# A nanobody against a Flavobacterium ArsR regulator

The surface this nanobody covers takes in the target's first helix, part of a later helix, a strand and the C-terminal tail, mixing hydrophobic side chains with charged ones. The target is an ArsR family transcriptional regulator from Flavobacterium, possibly just one domain of it.

Target sequence: MLTESRVDILKIIHKNSKITIRELSENIGLSLSAIDKNLLFLKDLGILKRMKGANGGYWVIHFKLP

Starting nanobody: EVQLVESGGGLVQAGGSLGLSCSASGLISRGTPMGWYRQAPGKQREFVARILLEWLIDYADTVKGRFTISRDNAKNTVYLQMNSLKPEDTAVYYCSSLTLSGRHYWGQGTLVTVSS

Predicted starting complex, target first:
């Protein structure tokens, strides 16, 4: 089960896979450290991955649950 | 405690369509993955479809293009629209709620019979 903030992060990343941590913080109204914590949780769960691209990174969402 | 109740099962001819519903109680939030599994007589229960968000959906290869999963969080309900049904789709269909620990909550199931 994901918290509302974690669902919101996924929705925003889905619309903009190149969104920055600062932009997520501004959109959701959480601190940068809180955004980092939530992103780490989603990555550890395996639902979110950070990928390298030509202009920095981008996010990929996977639906691989245990 | 989660309670899941399936409905909509029945007898349908091959090539036909059938819609299943699953109503969930109490503990289901929009952040809870929901899904459908099925079990034919003498076979293992197999994955059919799962959904977290309207754009975050996974299907078994055997049903892709024929089945559509959706959810209505306001009604706490998950749907499975089944089109182009084949006799091989005959099974008891189970609604599930998947916890992050990997445990499933299961409904009692609804029987779908597809006649040739």
């Amino acid at each position: 089960m994901l918290t509302e903030s974690r669902v919101d992060i996924l929705k925003i990343i889905h619309k903009n896979s190149k969104i920055t941590i600062r932009e997520l913080s501004e959109n959701i109204g959480l601190s940068l450290s809180a955004i980092d914590k939530n992103l780490l949780f989603l990555k550890d769960l395996g639902i979110l991955k950070r990928m390298k691209g030509a202009n920095g990174g981008y996010w990929v969402i996977h639906f691989k649950l245990p | 405690e989660v309670q899941l109740v399936e409905s909509g099962g029945g007898l349908v001819q091959a090539g036909g369509s059938l819609g299943l519903s699953c109503s969930a109680s109490g503990l289901i939030s929009r952040g809870t993955p929901m899904g459908w599994y099925r079990q034919a007589p003498g076979k293992q229960r197999e994955f059919v479809a799962r959904i977290l968000l309207e754009w975050l959906i996974d299907y078994a290869d055997t049903v892709k293009g024929r089945f559509t999963i959706s959810r209505d969080n306001a009604k706490n309900t998950v749907y499975l629209q089944m089109n182009s049904l084949k006799p091989e789709d005959t099974a008891v269909y189970y609604c599930s709620s998947l916890t992050l620990s990997g445990r499933h909550y299961w409904g009692q199931g609804t029987l779908v019979t597809v006649s040739s």

All structures and binding outcomes here are computed, not measured. Each step swaps nanobody residues in the working design, the best so far. Numbering is sequential along each chain, not by an antibody scheme.

## Step 1

Problem: What do G31F and P33I do together in CDR1?

Solution: The pair underperforms in silico and is dropped. Previously, Gly31 made a backbone hydrogen bond with target Leu2, and Pro33 lay against target Leu65. The variant has no reliable pose to explain the loss.

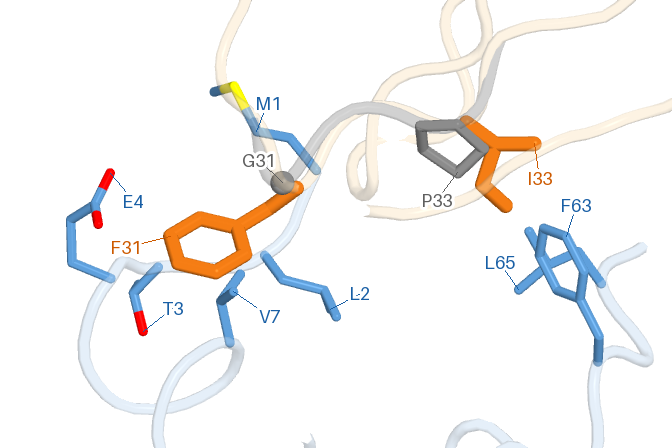
G31F and P33I, overlaid on the earlier pose near target Leu2, Val7 and Leu65, with old side chains gray, new ones orange and target residues blue. In every panel, a dashed line is a polar contact in that particular model; a bond that most other predictions lack is treated as absent in the text.

## Step 2

Problem: How does P33I fare alone?

Solution: It ties in the prediction and is not kept. Isoleucine reaches target Phe63 as well as Leu65, but the pose shifts and Gly31 loses its hydrogen bond. Gains and losses may cancel.

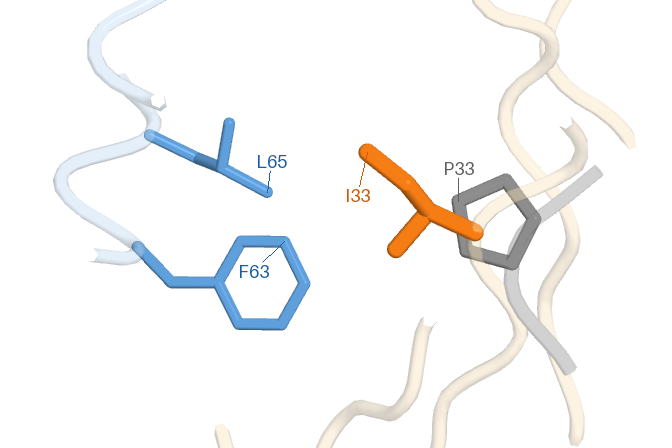
P33I beside target Phe63 and Leu65.

## Step 3

Problem: What about G31W with L98F in CDR3?

Solution: Predicted binding is about unchanged, so neither stays. Trp31 trades the backbone bond for packing against target Leu2 and Val7, while position 98 moves from target Leu65 to Pro66.

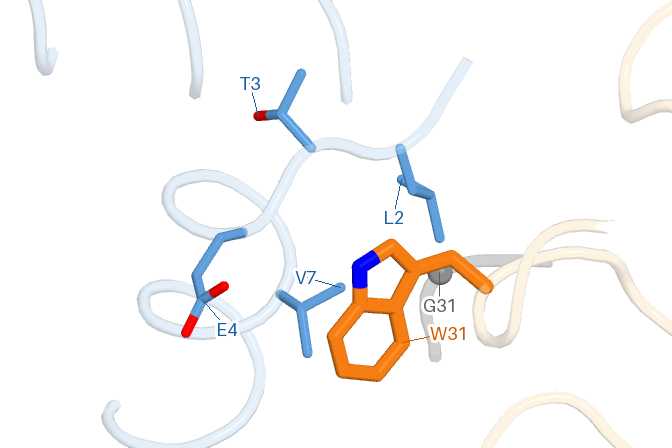
G31W near target Leu2, Thr3, Glu4 and Val7.

## Step 4

Problem: What happens when S29F and the CDR3 swap T99S accompany P33I?

Solution: The trio comes out ahead in the prediction and becomes the working design. Ile33 spans target Phe63 and Leu65, a hydrophobic match, and the nanobody's Arg50 also reaches Leu65. Neither Phe29 nor Ser99 holds a steady contact. Since P33I alone tied, its companions may help indirectly, perhaps through loop shape.

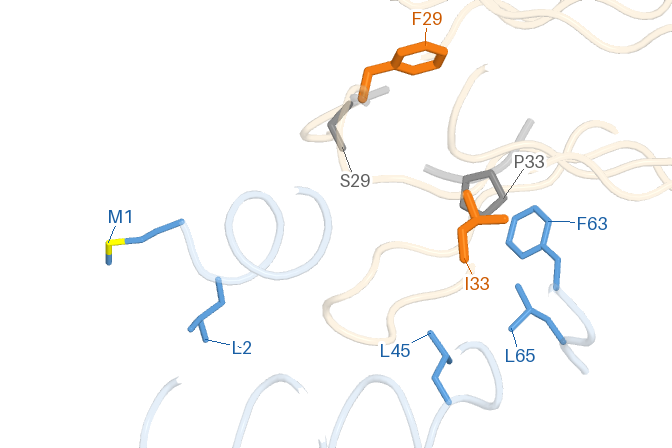
P33I and S29F with target Met1, Leu2, Phe63 and Leu65.

## Step 5

Problem: How does G31Y combine with W55F in CDR2?

Solution: The variant is a far poorer predicted binder and is discarded. Gly31 only grazed the target, whereas Trp55 covered target Leu10, Lys11, His14 and Ile61. No dependable pose emerges, leaving the cause open.

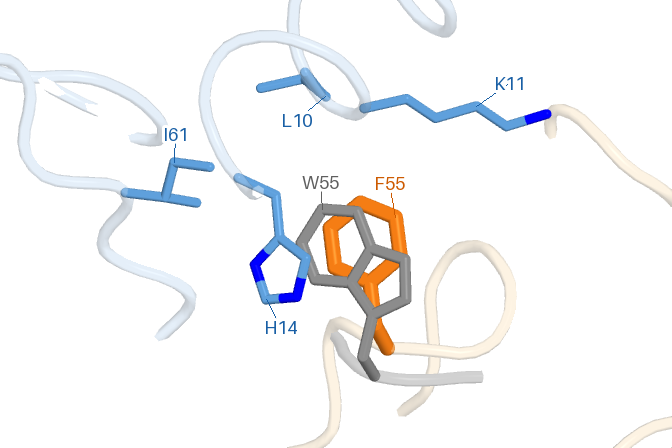
W55F near target Leu10, Lys11, His14 and Ile61.

## Step 6

Problem: What does I51K do in CDR2?

Solution: It outperforms the working design in silico and is carried forward. Either side chain only brushes target Phe63, so direct contact does not explain the gain. Elsewhere, Leu98 picks up target Leu45 and Leu100 picks up target Thr3, while Asp58 leaves Phe63, suggesting a subtle reseating.

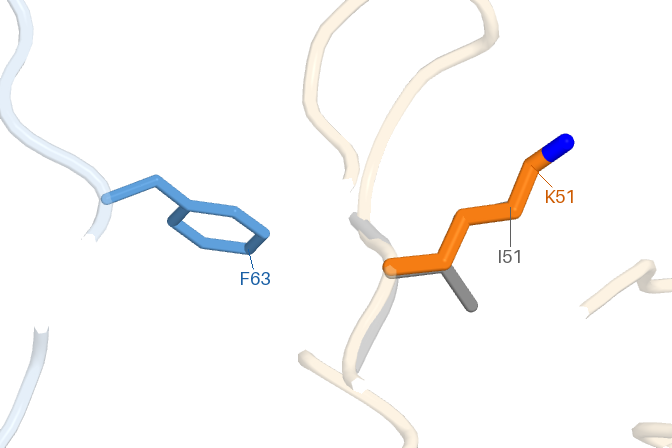
I51K beside target Phe63.

## Step 7

Problem: What follows from W55Y plus S101P in CDR3?

Solution: The pair falls far behind in the prediction and is dropped. Of tryptophan's target partners, Tyr55 retains only His14. Pro101 settles against target Phe41, Asp44 and Leu45, but neighboring Leu100 loses target Thr3 and Arg6, backbone hydrogen bond included. Either the smaller ring or the stiffer loop could be responsible.

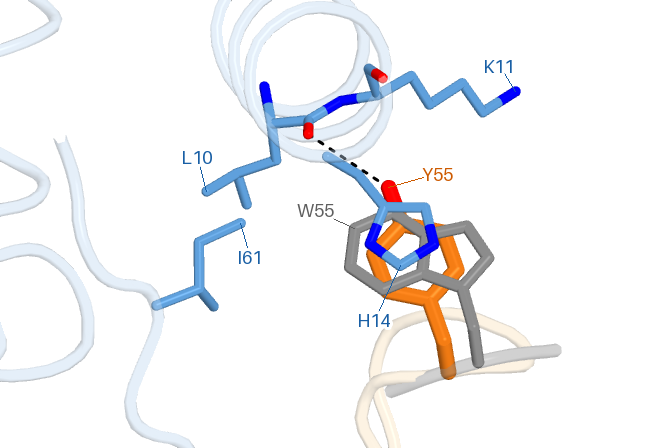
W55Y near target Leu10, Lys11, His14 and Ile61.

## Step 8

Problem: How do R30M in CDR1 and L100I in CDR3 fare?

Solution: They are far inferior by the score, and neither is retained. Arg30's faint contact with target Glu4 and Val7 disappears. Ile100 touches target Arg6 and Phe41 but gives up leucine's hold on Thr3 and Val7 and its backbone bond to Arg6. Branching nearer the backbone may fit this helix poorly, though the swaps are not separated.

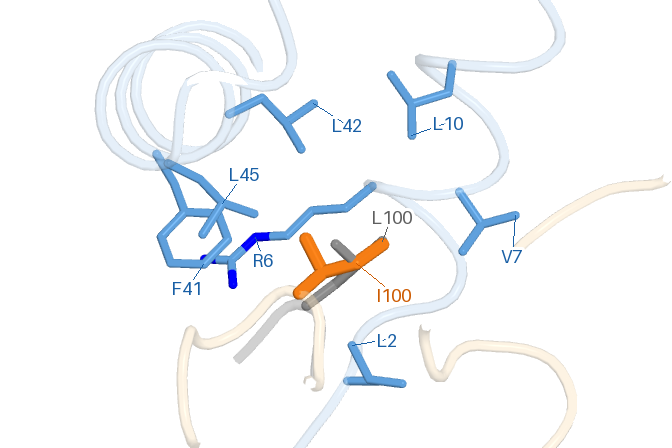
L100I among target Arg6, Val7, Leu10 and Phe41.

## Step 9

Problem: What does the charge-preserving CDR2 swap R50K do?

Solution: Lysine underperforms in silico, so arginine stays. Both lie against target Phe63 and Leu65, but arginine hydrogen-bonds to the backbone of each, and lysine only to that of Phe63. Arginine's broad guanidinium group probably bridges what a single amine cannot.

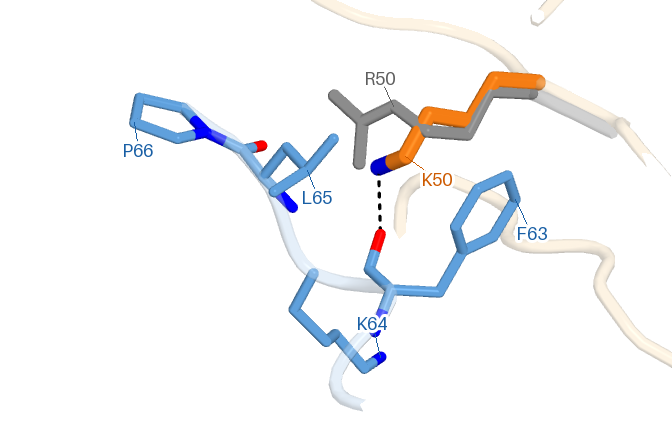
R50K beside target Phe63, Lys64, Leu65 and Pro66.

## Step 10

Problem: What if G31Y and W55F come with S99T?

Solution: The prediction is roughly level, and the working design stands. Tyr31 rests on target Thr3, Glu4 and Val7 and hydrogen-bonds to Glu4, perhaps offsetting Phe55's loss of target Ile61. Thr99 has no steady contact, so the contacts do not explain the contrast with step 5.

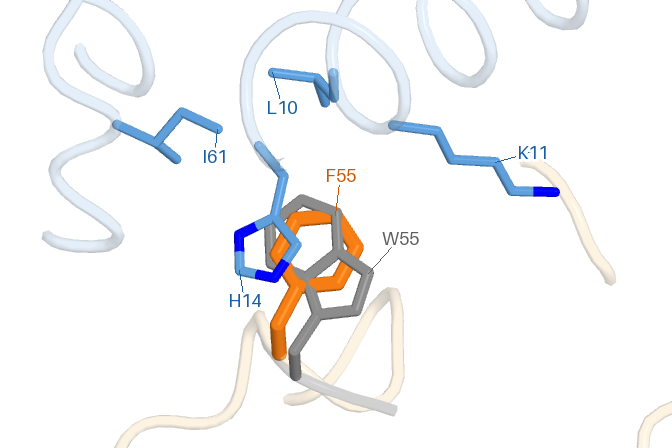
W55F with target Leu10, Lys11, His14 and Ile61.

## Step 11

Problem: How does K51I pair with W55F?

Solution: The result is a much poorer predicted binder and is set aside. Ile51 still just brushes target Phe63, while Phe55 keeps target Lys11 and His14 but loses Leu10 and Ile61. Arg50 also loses both backbone bonds, despite new contacts near the target's N-terminus. Undoing step 6 and shrinking the ring may both contribute.

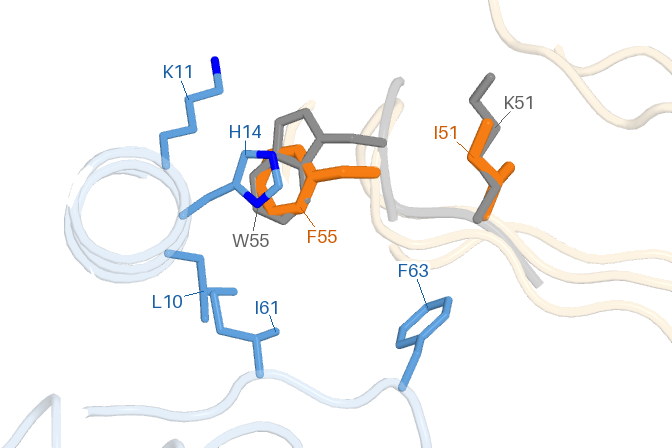
W55F and K51I near target Leu10, Lys11, His14, Ile61 and Phe63.

## Step 12

Problem: What comes of G31F with H104R in CDR3?

Solution: This pair is superior by the score and joins the working design. Phe31 covers target Thr3, Glu4 and Val7, where glycine offered almost nothing. Arg104 hydrogen-bonds to the backbone of target Pro66, which histidine did not steadily touch. Either could supply the gain. G31F was also in step 1's losing pair, so context seems to matter.

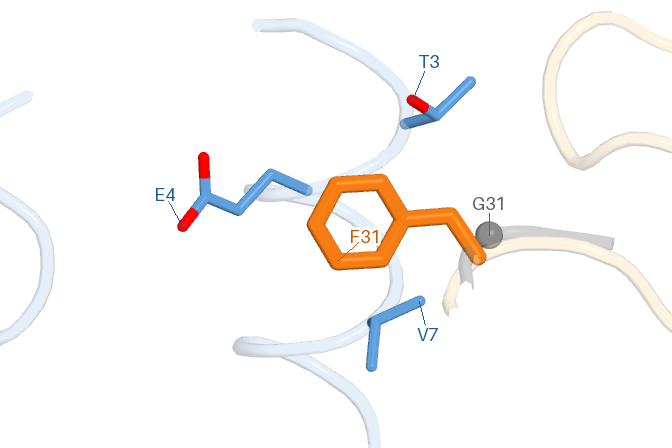
G31F beside target Thr3, Glu4 and Val7.

## Step 13

Problem: What does W55K do by itself?

Solution: It underperforms heavily in silico and is rejected. No trustworthy pose remains. Lysine probably cannot replace the broad ring covering target Leu10, Lys11, His14 and Ile61, and its charge may repel Lys11.

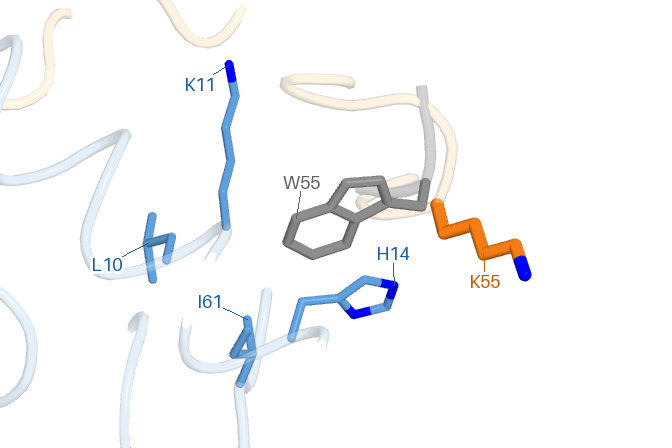
W55K near target Leu10, Lys11, His14 and Ile61.

## Step 14

Problem: How about L56V in CDR2 with R104A?

Solution: The variant comes out far behind in the prediction and is not adopted. Leu56 sat against target Ile61 and Phe63, and Arg104 bonded to target Pro66. Shorter side chains may forfeit both holds, but without a credible pose this remains a guess.

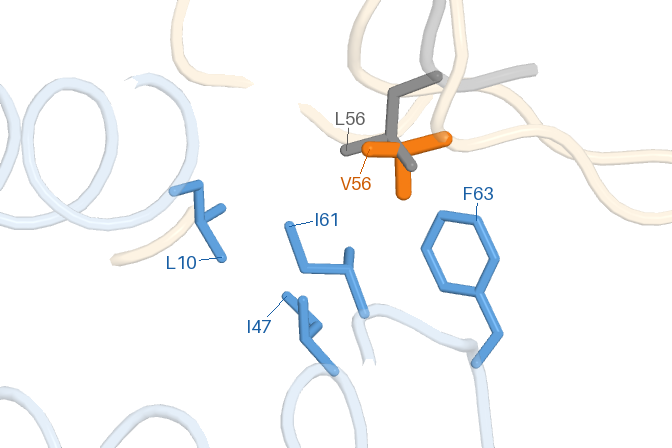
L56V near target Leu10, Ile47, Ile61 and Phe63.

## Step 15

Problem: What happens with T32S in CDR1, K51I and W55F?

Solution: Predicted binding drops sharply, so all three are discarded. Position 32 has no steady contact either way, and position 51 still skims target Phe63. Phe55 loses target Leu10 and Ile61, echoing step 11, and added packing by Leu52 and Leu53 apparently does not compensate.

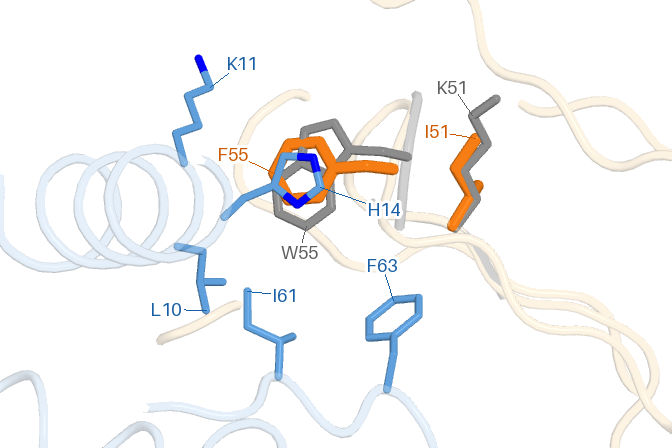
W55F and K51I with target Leu10, Lys11, His14, Ile61 and Phe63.

## Step 16

Problem: How do the CDR1 swaps I28T and F31Y fare with W55F?

Solution: They make a poorer predicted binder, and the working design stands. Thr28 loses isoleucine's contact with target Met1, Tyr31 covers the same residues as phenylalanine, and Phe55 retains only target His14. Reduced hydrophobic packing at 28 or 55 is a plausible cause.

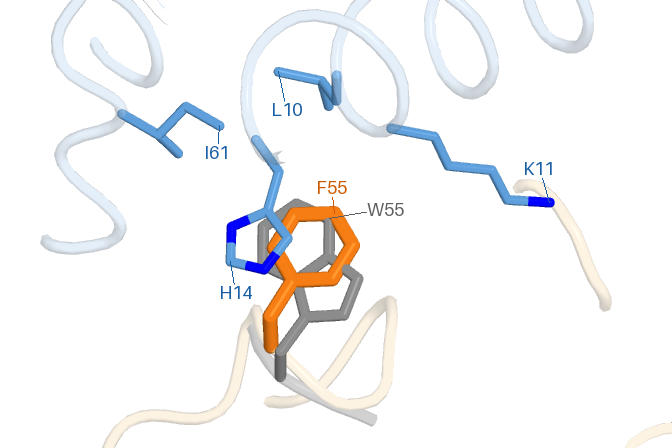
W55F beside target Leu10, Lys11, His14 and Ile61.

## What this target wants

The best design comes from step 12 and carries S29F, G31F, P33I, I51K, T99S and H104R. It far outperforms the start in silico, with a moderately confident predicted interface.

Final nanobody: EVQLVESGGGLVQAGGSLGLSCSASGLIFRFTIMGWYRQAPGKQREFVARKLLEWLIDYADTVKGRFTISRDNAKNTVYLQMNSLKPEDTAVYYCSSLSLSGRRYWGQGTLVTVSS

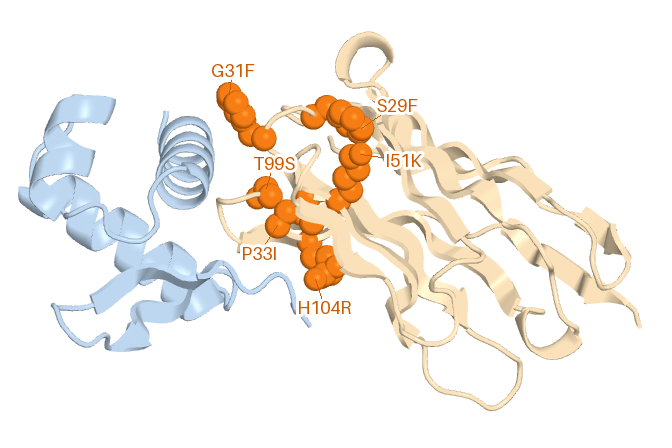
The final complex, with the target pale blue, the nanobody pale orange and side chains that differ from the start as orange spheres.

Along the target's first helix, the predictions favor broad hydrophobic coverage. Trp55 spans target Leu10, Lys11 and His14 and reaches Ile61 on the strand, with Leu53 also against Lys11. Phe31 covers target Thr3, Glu4 and Val7, Leu100 packs and hydrogen-bonds at target Arg6, and Ile28 meets target Met1.

At the strand and tail, they favor aliphatic packing combined with polar bonds. Leu56 and Ile33 together cover target Ile61, Phe63 and Leu65. Arg50 bonds to the backbone of target Phe63 and Leu65, Arg104 and framework Tyr37 to that of Pro66, and Asp58 forms a salt bridge with target Lys64. Lys51 is favored over isoleucine despite minimal contact.

The predictions most clearly disfavor lysine at nanobody positions 50 and 55. Smaller rings at 55 never come out ahead, though they always arrive with other swaps. L56V, L100I, S101P and R104A also call for caution, each appearing only in a pair with much weaker predicted binding.